# Designing a minibinder against a deazaflavin-dependent oxidoreductase

The target was a bacterial deazaflavin-dependent oxidoreductase of the nitroreductase family.

Target sequence: MTAKGAKSGEAITTPLVCGREGEDCIVVGSKGGAPTHPTWLGNIKANPEVEVEVPTDGGTEKFKARAHVVDDRAERDRLYAEMTKIWPPFADYQKRTDRLIPVVRLERHQ

Starting binder: MNYNFKLEQDGITYKVFLLDDVSSDDWLAGMAVDEKTGNMYPVLKKPNEEYRVFESDKDFTDALYQ

Structure prediction before any mutation:
């Protein structure tokens, strides 16, 4: 995921586990269960238009998306559980912190 | 997608992809892709230790919390 820095405006590329839901990507702000949120969360809240690069059979695909932090708790919990199917240690990361690890939907532009 | 570096372990060469959300301030983690088979495995770097590729998520989690 590539997003603009909130203060600098420069492009910042962050490699993340990417879940797929339809044409959208799902990412989490787990940072290994660290006690504070990752910097990219603040960046996407300030500048929600991002670029996503995902693996494909023949290389990679890039697309533009709008980032939405999932506010509904039931939806957040559902999506986080889907992410633990991709990277099972995510479940342990949530147990290690008091913060609710945010779930972010990267909604692909048509 | 470009890998960060290559790693050899037990005669196998892996392309290593470090990931921000699976890493913390105290360790680096990500995916190791067997260059010959394309199979993916978790990789961990704890302080003062070498990178280690694990055969399972359980072995990775066990090593992480030692």
């Amino acid at each position: 995921m590539t997003a603009k820095g909130a203060k600098s405006g420069e492009a910042i590329t962050t490699p993340l586990v990417c879940g797929r839901e339809g044409e959208d990507c799902i990412v989490v702000g787990s940072k290994g269960g660290a006690p504070t949120h990752p910097t990219w969360l603040g960046n996407i809240k300030a500048n929600p238009e991002v670029e996503v690069e995902v693996p494909t059979d023949g290389g990679t695909e890039k697309f533009k998306a709008r980032a939405h932090v999932v506010d509904d708790r039931a939806e957040r919990d559902r999506l986080y559980a889907e992410m633990t199917k991709i990277w099972p240690p995510f479940a342990d990361y949530q147990k290690r912190t008091d913060r609710l690890i945010p779930v972010v939907r990267l909604e692909r532009h048509q | 997608m470009n890998y960060n570096f290559k790693l050899e372990q037990d005669g196998i060469t892996y392309k290593v992809f470090l990931l921000d959300d699976v890493s913390s301030d105290d360790w680096l983690a990500g995916m190791a892709v067997d260059e010959k088979t394309g199979n993916m495995y978790p990789v961990l770097k704890k302080p003062n230790e070498e990178y280690r590729v694990f055969e399972s998520d359980k072995d990775f989690t066990d090593a992480l919390y030692q």

Every structure and outcome here was predicted by computer, and none was measured at the bench.

## Trial 1: D21N

We began in a binder loop with D21N, and computed binding went down. The aspartate had rested against target L16, V17 and F90 and hydrogen-bonded to the backbone of V17. Asparagine is a similar shape without the charge, yet the variant could not be placed reliably, leaving the cause unclear. We kept the starting design.

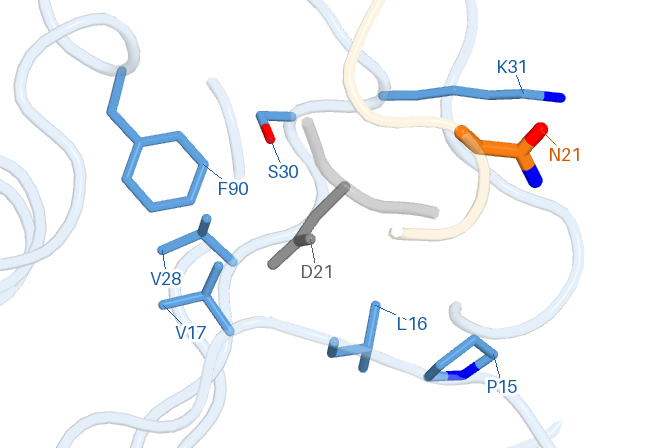
D21N overlaid on the earlier pose near target L16, V17 and F90, with the old side chain gray, the new one orange and target residues blue. These views use one predicted model apiece and draw its polar contacts as dashes; the text counts only contacts that most of the models share.

## Trial 2: L19R, D20E, L64I

Next came loop swaps L19R and D20E with helix swap L64I, a combination expected to hurt. Binder L19 had lain against target P15 and L16, D20 against T14, and L64 had only grazed Y93. No dependable pose emerged. Arginine may suit that nonpolar patch poorly, but we could not separate the three swaps.

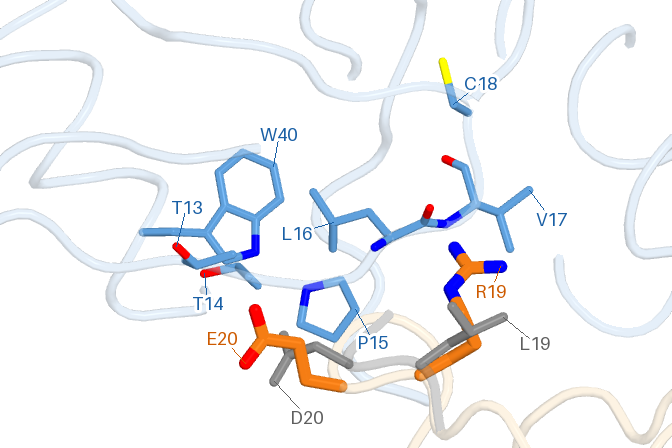
L19R and D20E overlaid on the earlier pose beside target T14, P15 and L16.

## Trial 3: D21N, W27F, D57F

D21N returned with W27F in the loop and D57F in the helix, and computed binding rose sharply. Binder N21 kept the hydrogen bond to target V17 and added one to the V28 backbone, plausibly because an amide can donate where a carboxylate cannot. F27 touched target Y93 as well as G32. Where D57 had met only P88, F57 covered target W87, P88 and P89, a nonpolar surface suited to a ring. Binder D20 also gained a hydrogen bond to target W40.

This became the best design so far. Since D21N alone had been expected to hurt, the credit belonged to the combination.

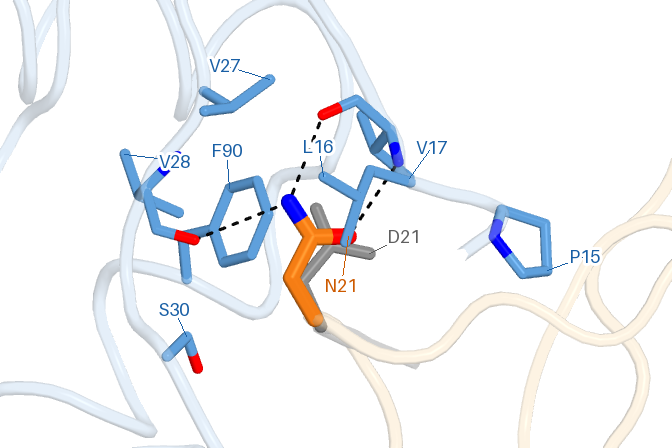
D21N among target L16, V17, V28 and S30.

## Trial 4: D20F

With D20F, computed binding fell steeply. Phenylalanine cannot make the hydrogen bond that this loop aspartate had offered target W40. That may have mattered, although the model found no trustworthy arrangement to inspect.

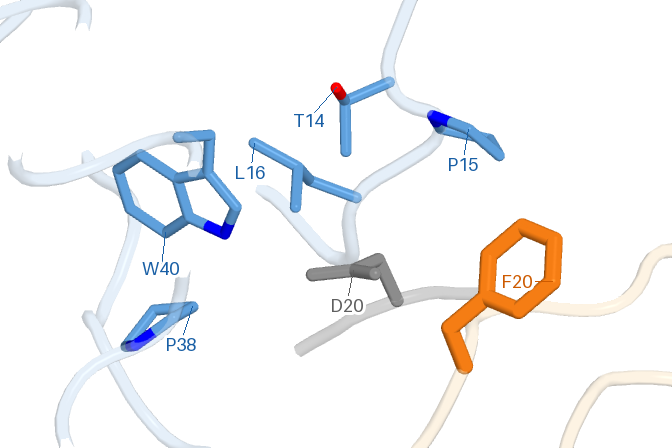
D20F overlaid on the earlier pose near target T14, P15 and W40.

## Trial 5: N21D, V22Y, S24D

The loop swaps N21D, V22Y and S24D were expected to hurt badly. Binder V22 had nestled against target V17, W87 and F90, while S24 had only skimmed K31 and G32. Tyrosine might have crowded that spot, and aspartate lacks N21's donor group, but the pose was too uncertain to tell.

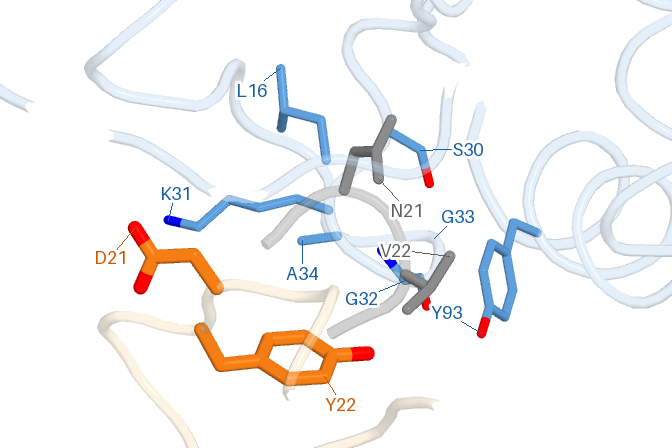
N21D and V22Y overlaid on the earlier pose near target L16, S30 and Y93.

## Trial 6: S24L

S24L, in the same loop, sent computed binding down. Leucine settled onto target G32 and G33, and binder D20 gained a salt bridge to target K31. However, binder D25 lost its own bridge to K31, and F27 left target G32 and Y93. The extra bulk seemed to cost its neighbours more than it added.

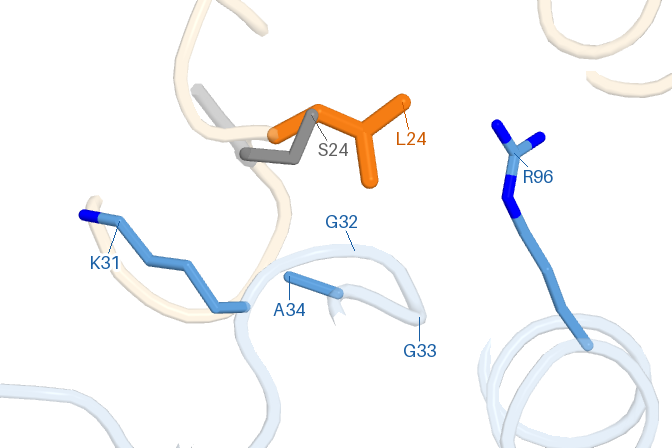
S24L beside target K31, G32 and G33.

## Trial 7: L19I, D20K, L64H

Together, L19I, D20K and L64H produced a large drop in computed binding. Binder I19 held target L16 and V17 but lost P15. K20 retained the backbone hydrogen bond to P15 but not the bond to W40, whose ring NH needs an acceptor. H64, like the leucine, only brushed target Y93. Either loop loss could have contributed.

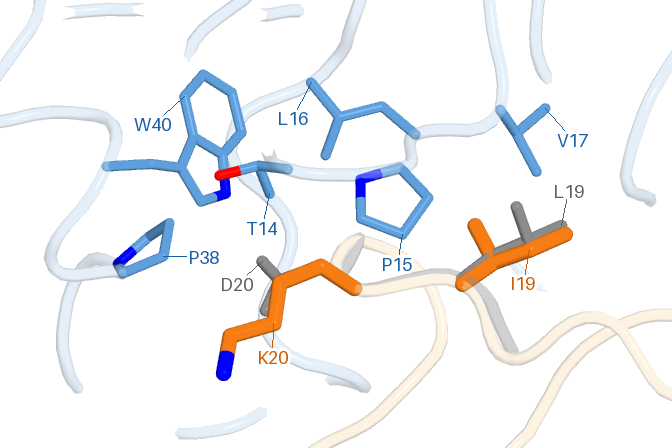
D20K and L19I near target P15, L16, V17 and W40.

## Trial 8: D25K, Y65R

Pairing D25K in the loop with Y65R in the helix was expected to hurt. The charge reversal removed binder D25's salt bridge to target K31. R65 formed one with target D92 but gave up the tyrosine's packing against D92 and R96. Binder D20 picked up K31, while F27 lost target Y93. The new charge pairs apparently did not repay the losses.

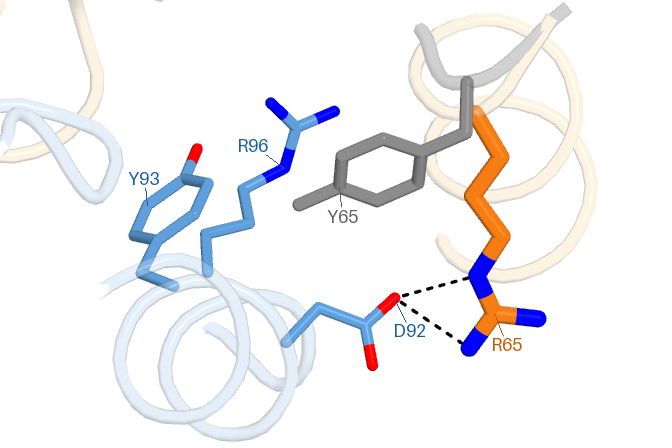
Y65R beside target D92, Y93 and R96.

## Trial 9: E8I, M31F

Computed binding went up with two strand swaps, E8I and M31F. Binder position 8 had no lasting target contact before or after. F31 lay against target W87, as the methionine had, and binder A29 and P42 gained contact with that tryptophan. A firmer nonpolar cradle for W87 was a plausible explanation, though neither swap was tested alone. Both entered the best design so far.

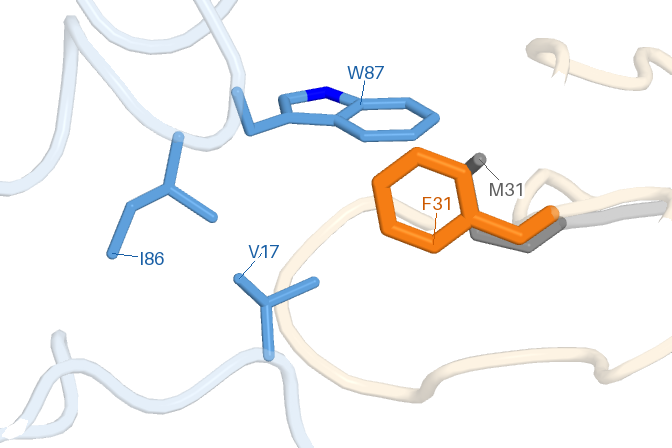
M31F near target V17, I86 and W87.

## Trial 10: L18A

Trimming a strand residue with L18A was expected to hurt a great deal. Both side chains scarcely reached target P15, so the contacts did not explain it. Perhaps the leucine supported the binding loop that follows it.

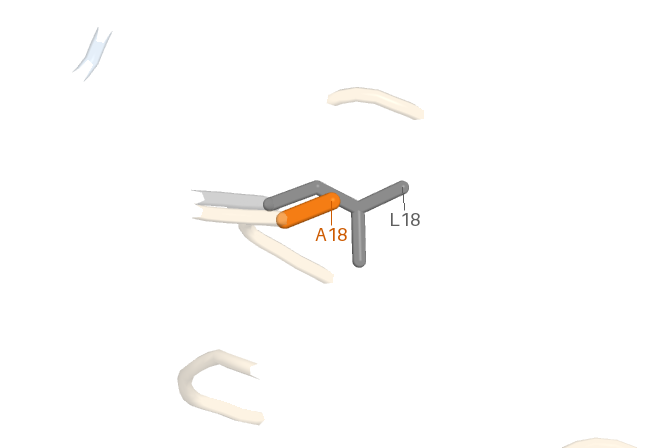
L18A, with no target residue close enough to draw.

## Trial 11: K6I

K6I left computed binding essentially unchanged. Neither side chain at this strand position held on to the target, and the best design so far kept its lysine.

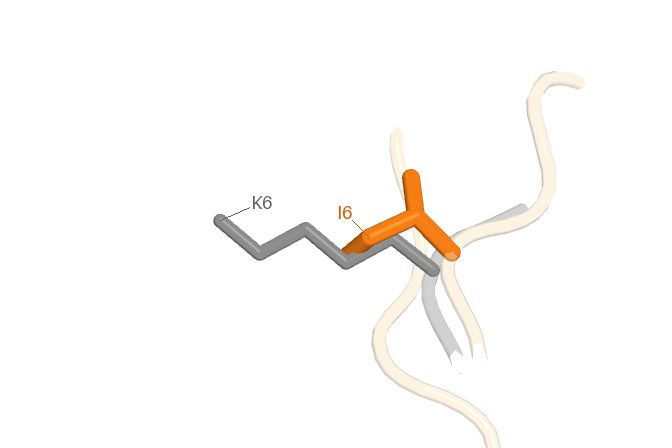
K6I, with no target residue near enough to show.

## Trial 12: S23H

Back in the loop, S23H drove computed binding far down. Its backbone hydrogen bond to target G32 survived, but binder D20 lost its bond to target W40. The larger side chain may have disturbed the loop's shape.

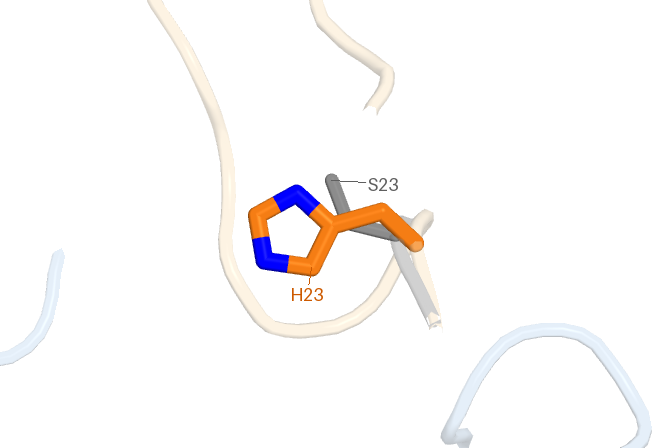
S23H, with no target residue within drawing range.

## Trial 13: N21T

N21T was expected to hurt severely. Threonine kept the hydrogen bonds to target V17 and S30 and gained backbone bonds to K31 and G32, but lost V28. Binder L19 also slipped off target L16 and V17, and V22 off V17. The shorter, branched side chain probably seated the loop differently.

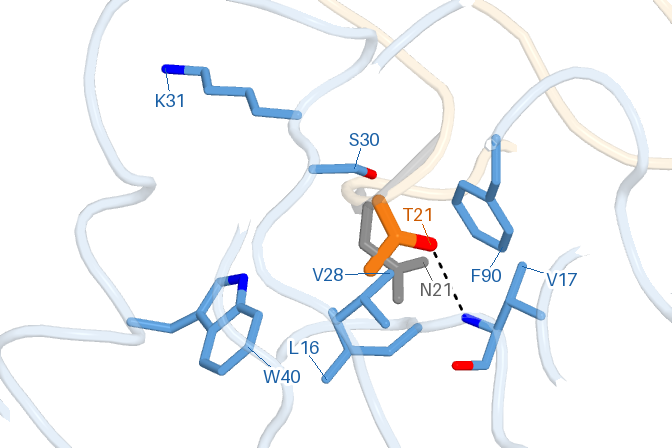
N21T among target L16, V17, V28 and S30.

## Trial 14: L19W, F57W

Two tryptophans, L19W and F57W, lowered computed binding greatly. Binder L19 had fitted against target P15, L16 and V17, and F57 against W87, P88 and P89. Either site might have lacked room for the bigger ring, but the prediction offered no credible pose.

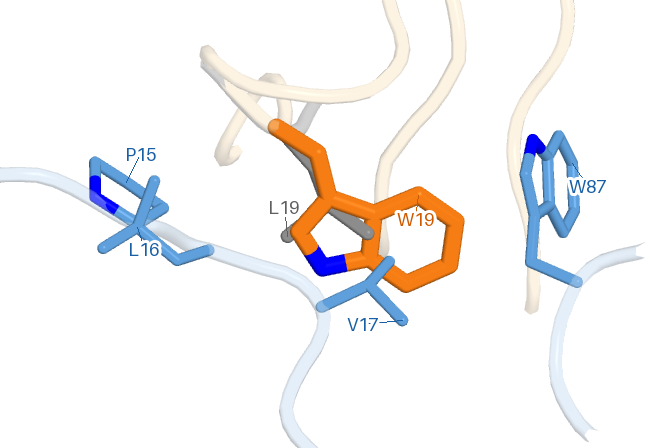
L19W overlaid on the earlier pose near target P15, L16 and V17.

## Trial 15: V22A

The loop swap V22A was expected to help. Alanine gave up target V17 and F90 while keeping W87 and the backbone hydrogen bond to Y93. Binder N21 now reached target F90, and S24 rested on G32. A smaller side chain may have let the loop settle better, and we carried it into the best design so far.

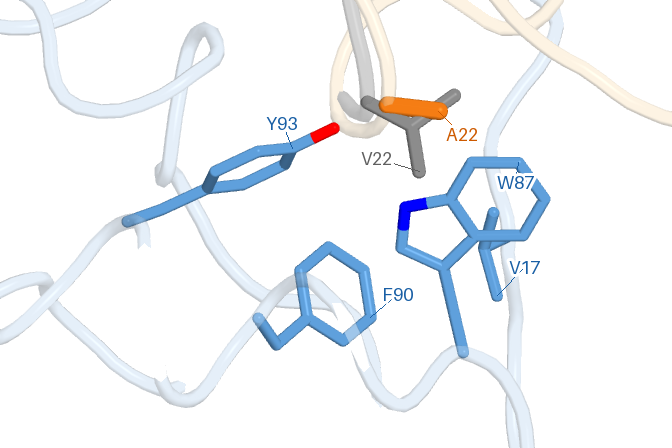
V22A among target V17, W87, F90 and Y93.

## Trial 16: D20F, N21D, F31Y

Computed binding declined under D20F, N21D and F31Y. Binder F20 spread across target T14, L16, K31, P38 and W40, and Y31 added a hydrogen bond to the target I86 backbone. Yet the hydrogen bonds to target W40 and V28 both vanished. Broader contact seemed not to replace them, though no single swap could be blamed.

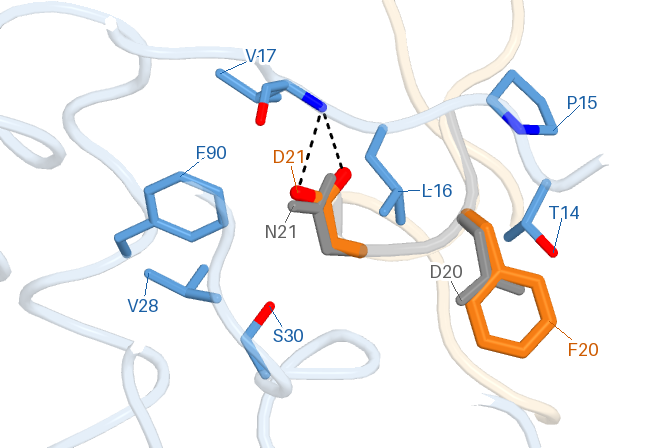
N21D and D20F near target T14, L16, V17 and V28.

## Trial 17: L19Q, L28S

L19Q in the loop and L28S in a strand were expected to do substantial harm. The variant had no convincing placement. Glutamine may have matched target P15, L16 and V17 poorly, or binder L28, which had no stable target contact, may have supported the fold.

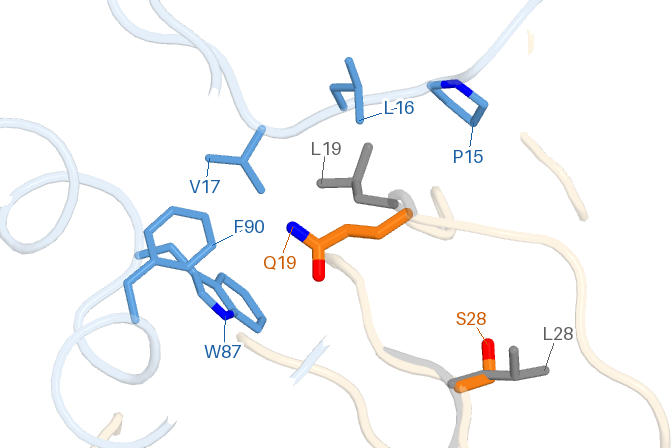
L19Q and L28S overlaid on the earlier pose, with target P15, L16, V17 and W87.

## What this target wants from a binder

The best design overall came from trial 15 and carried E8I, D21N, V22A, W27F, M31F and D57F. Its computed binding stood far above the start, with a confidently predicted interface.

Final binder: MNYNFKLIQDGITYKVFLLDNASSDDFLAGFAVDEKTGNMYPVLKKPNEEYRVFESFKDFTDALYQ

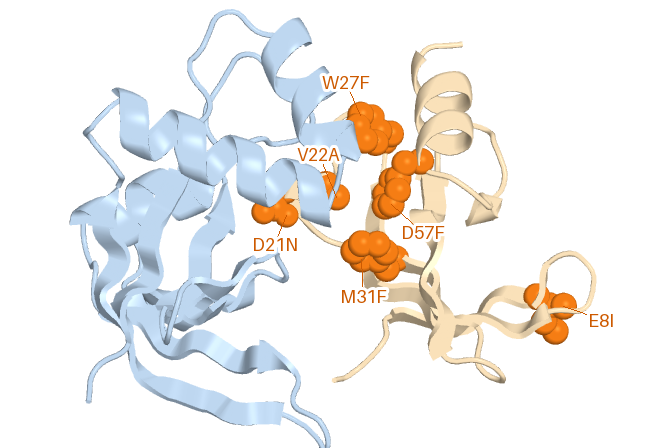
The final complex, with the target pale blue, the binder pale orange and side chains that differ from the start as orange spheres.

The predictions favored a closely fitted binder loop: leucine at 19 against target P15 to V17, aspartate at 20 for target W40, and asparagine at 21 for the target V17 and V28 backbone, though that asparagine succeeded only alongside other swaps. Small side chains suited binder positions 22 to 24.

They also favored nonpolar cover for target W87 to P89, supplied by binder A29, F31, P42, F57 and F60, with binder F27 on target Y93 and Y65 on D92 and R96.

On these predictions, avoid bulk at binder 22 to 24, replacing L19 or D20, and trimming L18, however little it touches the target. Several of those warnings came from combined swaps, so they remain tentative.